# Reading a minibinder interface on a chemoreceptor zinc-binding domain

The target, from an alphaproteobacterial chemoreceptor zinc-binding domain-containing protein: MKQPALAQEINNAIGAHGMWKLRLRTAISMGSSDVDPRTACRDDQCPFGKWIHGPTIDTATRAGMPYQVVRRLHREFHESAGKVLSLALSSRAAEADALYNGEFIPRSEKLVRALTKWKGEVS

The starting design, an 88-residue minibinder: NEESEEEIREYEEGEMEDYTEEDIERMIMAADAFIKRAYEKYLKGEISEEEYEREKLRYLEWLAEPFETESERRKFRRVLREYLARNQ

Predicted starting complex, target first:
């Protein structure tokens, strides 16, 4: 079933969320970031988050497995990103690095895998 | 139930798509911005020249990390070359 607007939103999300690996690594290394941990931890502040929580998603999509799985993984992604960033900005670089490798990376990969599968289903 | 959990795993454990050229360009732009920010810290005296050079190399190494196949690395190098040509 083709849904080109949905496929484009998903594709944009894959790229945007891939950039977080670089963002967090640099924050851990430098002890600073242009993003506030309180914003980073929220799943409703990025463009994809505004879309997935917004009013434009139809009832069938909202009830579907891919939407439900992606919404949870996206929330879990941001929760981990916020924790890593908070540690990095609090001069706790070793703890931030451990959380980055042990929690954030696996969550990031699950999110991108789920987005990739969902994209294939609607393309 | 067991069928629902298996379906969830199919989303979570599937294959990942290669990054598009647009995604790669966005990553390069982000790395460039971080390098410029580090350079500004060096000019302000917040980090040494050696620390700045080390951070610059680290960002470039991390930028290349996601591209594991020769095909992905070739795409990355092409996009990077085009980006640098436009921003000189």

The site is largely helical. The binder's first helix lies against target Met65, Arg72 and Lys117, and the following loop runs past target Arg113 and Thr116. Its second and third helices cover the target helix running from Gly15 to Met30. All structures and outcomes here are computed predictions, not measurements.

Each variant mutates the current lead, meaning the best binder so far, and is compared with it.

## The first helix and the connecting loop

The first variant puts glutamine in place of Glu12, leucine in place of Glu15 and serine in place of Arg58. Glu12 forms a salt bridge with target Arg72, Glu15 grazes target Arg113 and Thr116, and Arg58 hydrogen-bonds to target Ser29. Predicted binding is much weaker, and the binder cannot be placed reliably. The salt bridge may matter, but the three effects cannot be separated.

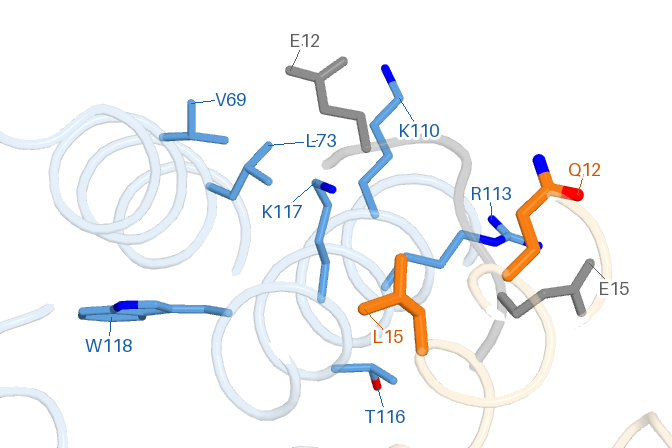
Gln12 and Leu15 overlaid near target Leu73, Lys110 and Arg113, with old side chains gray, new ones orange and target residues blue. In every panel, a dashed line is a polar contact in that particular model; the text goes by what most predictions agree on, which may be fewer bonds.

Next comes proline in place of Met16, which rests against target Val112 and Arg113. This is expected to be a much weaker binder, with no dependable pose. Proline probably both shortens the side chain's reach and constrains the loop.

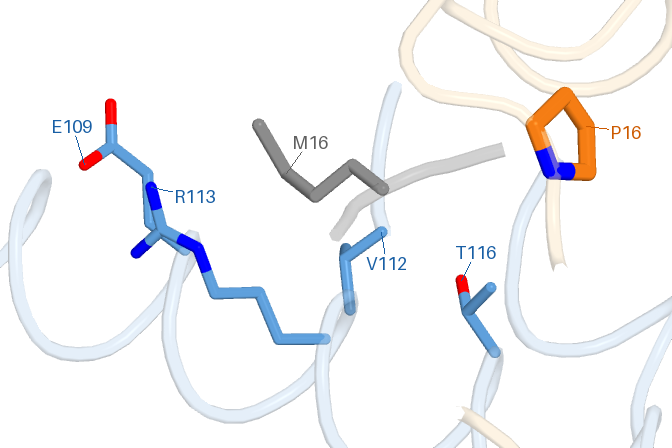
Proline in place of Met16, overlaid beside target Val112 and Arg113.

Another variant combines asparagine in place of Glu12, lysine in place of Glu17 and alanine in place of Glu55. These glutamates pair with target Arg72, Lys119 and Ser29, respectively. Predicted binding is weaker, and the placement is uncertain. Removing acidic partners from two basic target residues is a plausible cause.

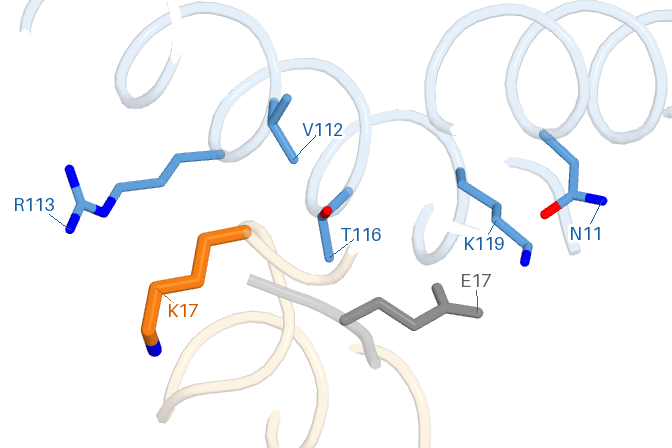
Lysine in place of Glu17, overlaid near target Thr116 and Lys119.

## Along the target's Met19 helix

Isoleucine in place of Met27 alters a side chain lying over target Gly18 and Met19. Predicted binding weakens sharply, leaving no trustworthy pose. Both residues are hydrophobic, but isoleucine branches near the backbone and may fit this surface less well than flexible methionine.

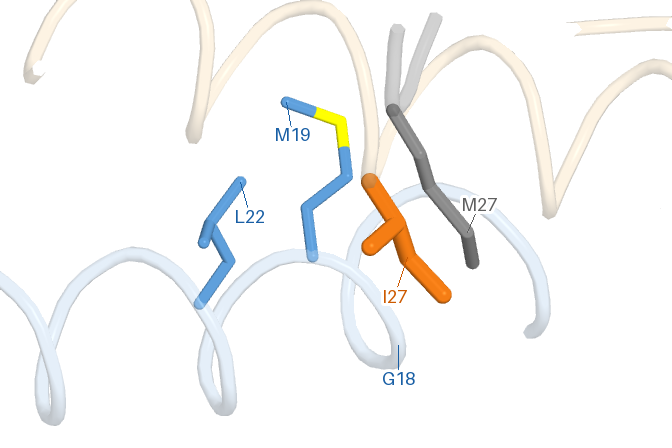
Isoleucine in place of Met27, overlaid against target Gly18, Met19 and Leu22.

Aspartate in place of Glu65 changes the salt-bridge partner of target Arg25. The expected result is a much weaker binder, whose contacts are unresolved. Charge is preserved, so being one carbon shorter may leave the carboxylate out of reach.

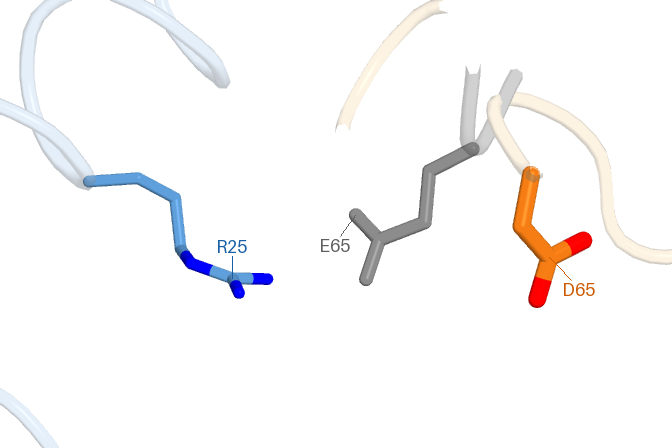
Aspartate in place of Glu65, with target Arg25.

Leucine goes in place of Ala30, which only brushes target Met19 and Leu22. Predicted binding is stronger, and this becomes the current lead. Leu30 sits against both residues, probably filling hydrophobic space that alanine leaves open. Binder Glu55 also gains contact with target Met30.

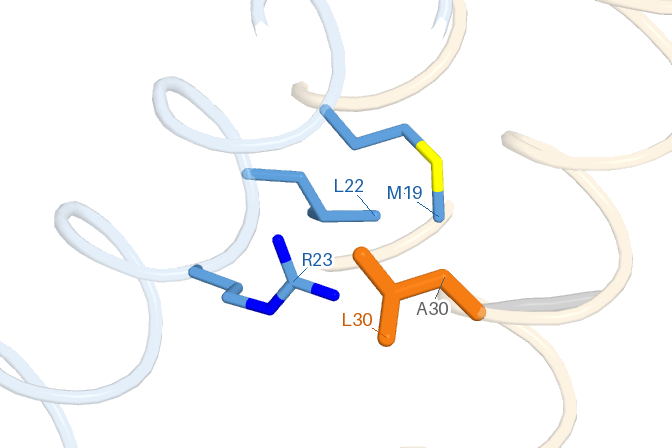
Leucine in place of Ala30, beside target Met19, Leu22 and Arg23.

## Around target Met65, Gly15 and Arg113

Aspartate in place of Glu7, methionine in place of Ile8 and arginine in place of Tyr11 arrive together. Glu7 touches target Met65 and Ile8 touches target Val69, while Tyr11 nestles among target Met65, Pro66, Ala114, Lys117 and Glu121. Predicted binding is far weaker, without a reliable pose. Exchanging a well-surrounded ring for a charge is the likeliest cause, though it is not tested alone.

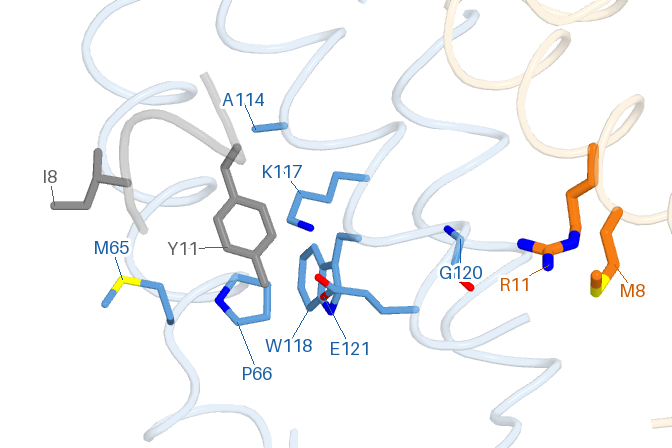
Arg11 and Met8 overlaid near target Met65, Pro66, Lys117 and Glu121.

Alanine in place of Asp23 changes the residue facing target Gly15. This variant is expected to bind much more weakly, and its position is unsettled. That modest contact does not explain so large a loss.

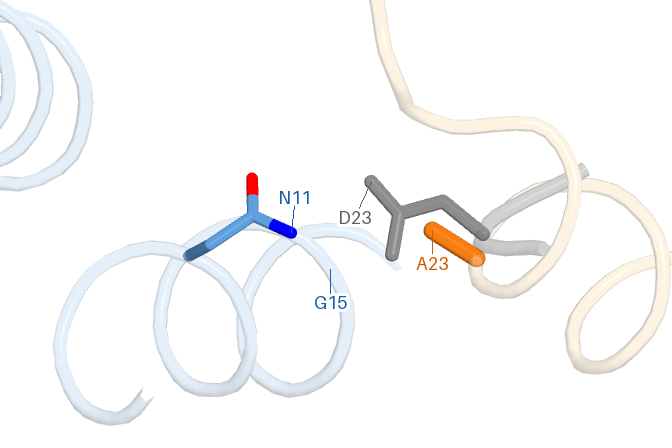
Alanine in place of Asp23, near target Asn11 and Gly15.

The next variant has glycine in place of Glu13, tryptophan in place of Glu15 and alanine in place of Glu55. The first two glutamates skim target Arg113, and the third touches target Met30. Predicted binding is much weaker, with no clear placement. Lost negative charge, a looser loop or tryptophan's bulk could each contribute.

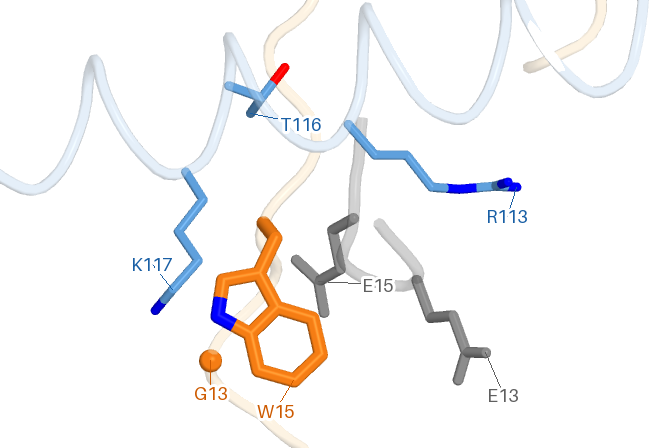
Trp15 and Gly13 overlaid near target Arg113, Thr116 and Lys117.

Leucine in place of Arg26 replaces a side chain leaning on target Met19. A much weaker binder is predicted, and no pose is convincing. Arginine's long carbon chain may supply packing that leucine cannot match, while its charged tip tolerates water.

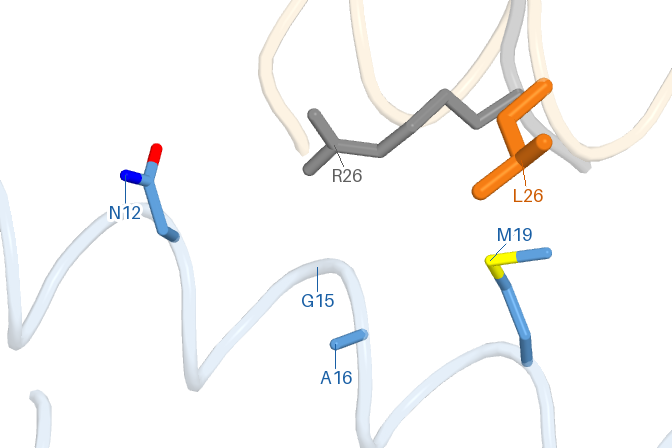
Leucine in place of Arg26, overlaid near target Gly15, Ala16 and Met19.

## The binder's amino-terminal end

Phenylalanine goes in place of Glu3, which has no lasting target contact. Predicted binding is stronger, so Phe3 joins Leu30 in the current lead. The ring meets target Met65 and Gln68, probably extending the buried surface at the edge of the site.

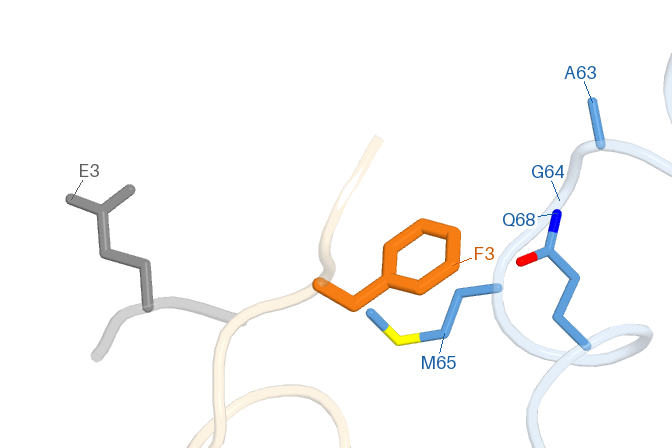
Phenylalanine in place of Glu3, by target Met65 and Gln68, with the earlier binder overlaid.

Glutamine in place of Glu12 now comes alone. Besides pairing with target Arg72, the glutamate contacts target Leu73 and Lys110. Predicted binding is far weaker. The binder adopts a different pose, in which Gln12 has no consistent partner. Glutamine is similar in size but neutral, which suggests that the charge matters.

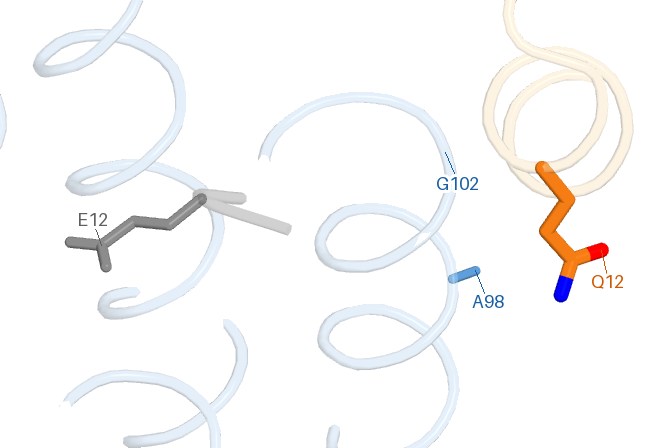
Glutamine in place of Glu12, with target Ala98 and Gly102 and the earlier binder overlaid.

## The loop beside target Thr116, and the third helix

One variant brings arginine in place of Glu17, arginine in place of Glu55 and valine in place of Pro66. Glu17 touches target Thr116 and forms a salt bridge with target Lys119, Glu55 touches target Met30, and Pro66 has no persistent contact. This is expected to be a much stronger binder, and all three mutations enter the current lead.

Arg17 hydrogen-bonds to the side chain and backbone of target Asn11, lies against target Ile14 and Thr116, and makes a backbone hydrogen bond to that threonine. Arg55 keeps the contact with target Met30, and Val66 grazes target Lys21. Binder Arg58 loses its bond to target Ser29, and binder Glu68 approaches the like-charged target Glu109. The new hydrogen bonds may outweigh these costs, but this variant cannot apportion credit.

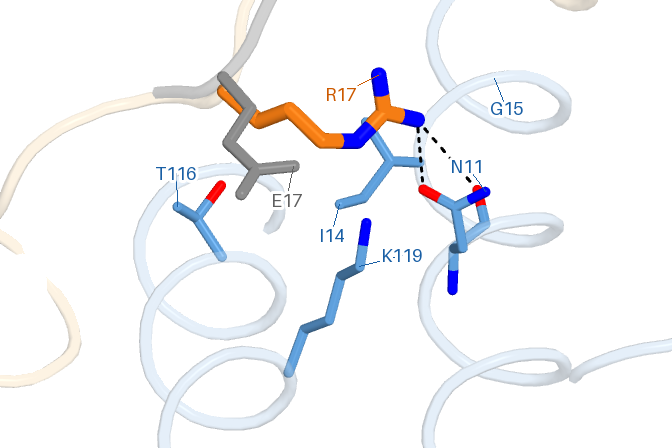
Arginine in place of Glu17, among target Asn11, Ile14, Thr116 and Lys119.

Glutamate in place of Arg17 then reverses one mutation, at the residue reaching target Asn11 and Ile14. Predicted binding is weaker. The salt bridge to target Lys119 returns and binder Tyr19 picks up target Ile14, but the bonds to target Asn11 disappear. Arginine therefore contributes in its own right, probably because its hydrogen bonds and packing outweigh sitting near a like charge.

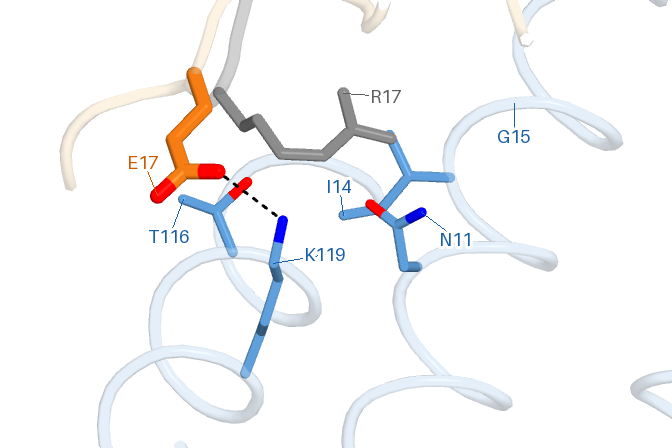
Glutamate in place of Arg17, among target Asn11, Thr116 and Lys119.

## Aromatic contacts on the first and third helices

Leucine goes in place of Trp62, which spreads across target Arg25, Thr26 and Ser29. Predicted binding is stronger, making this the current lead. Leu62 retains the first two contacts. Binder Arg58 regains its bond to target Ser29 and touches target Met30, and binder Tyr19 hydrogen-bonds to target Lys21, although binder Arg37 loses a salt bridge with target Asp34. The smaller side chain may let its neighbors settle closer.

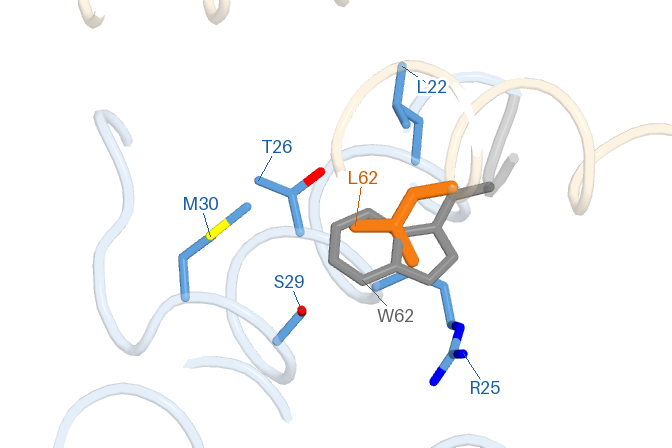
Leucine in place of Trp62, beside target Arg25, Thr26 and Ser29.

Phenylalanine in place of Tyr11 removes the hydroxyl from a residue that hydrogen-bonds to target Glu121. Predicted binding is essentially unchanged, and the current lead keeps tyrosine. Phe11 loses that bond but preserves the packing and the backbone hydrogen bond with target Ala114, and also touches target Trp118. The ring appears to matter more than the hydroxyl.

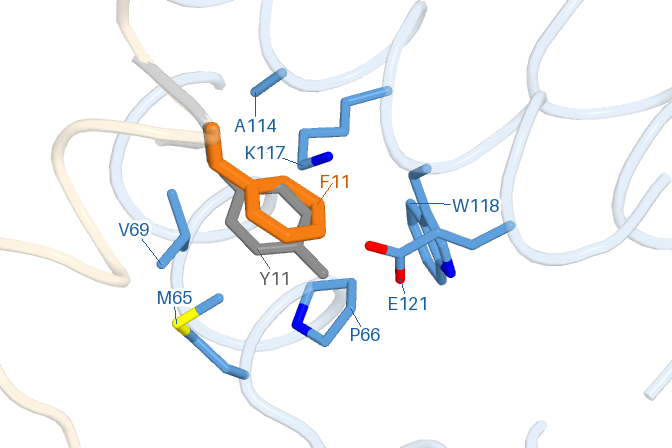
Phenylalanine in place of Tyr11, among target Met65, Pro66, Trp118 and Glu121.

## What this target wants from a binder

The best design carries Phe3, Arg17, Leu30, Arg55, Leu62 and Val66. It has a confidently modelled interface and is expected to be a much stronger binder than the start.

Its sequence: NEFSEEEIREYEEGEMRDYTEEDIERMIMLADAFIKRAYEKYLKGEISEEEYERRKLRYLELLAEVFETESERRKFRRVLREYLARNQ

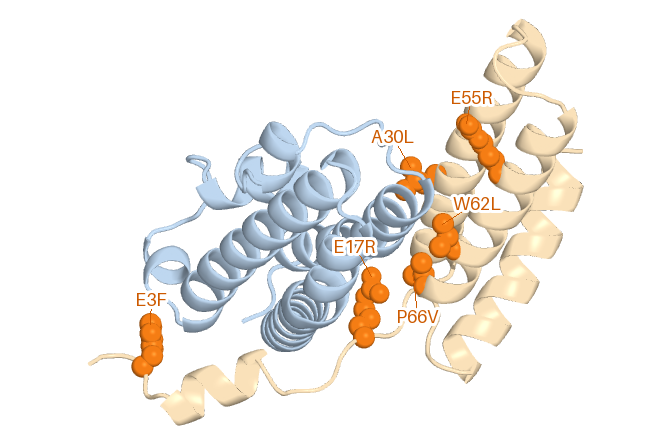
The final complex, with the target pale blue, the binder pale orange and side chains that differ from the start as orange spheres.

Around target Met65, the predictions favor aromatic rings at binder positions 3 and 11, with tyrosine or phenylalanine serving at 11. Along the target's Met19 helix, they favor fit over sheer bulk: leucine at binder positions 30 and 62, with Asp23, Arg26 and Met27 retained. The preferred polar contacts are glutamates at 12 and 65, facing target Arg72 and Arg25, and arginine at 17, reaching target Asn11. Binder Arg55 and Val66 are carried along, their separate value untested.

The predictions argue against neutralizing binder Glu12, shortening Glu65, or placing proline at 16, alanine at 23, leucine at 26 or isoleucine at 27. On this surface, even a conservative mutation can greatly weaken predicted binding.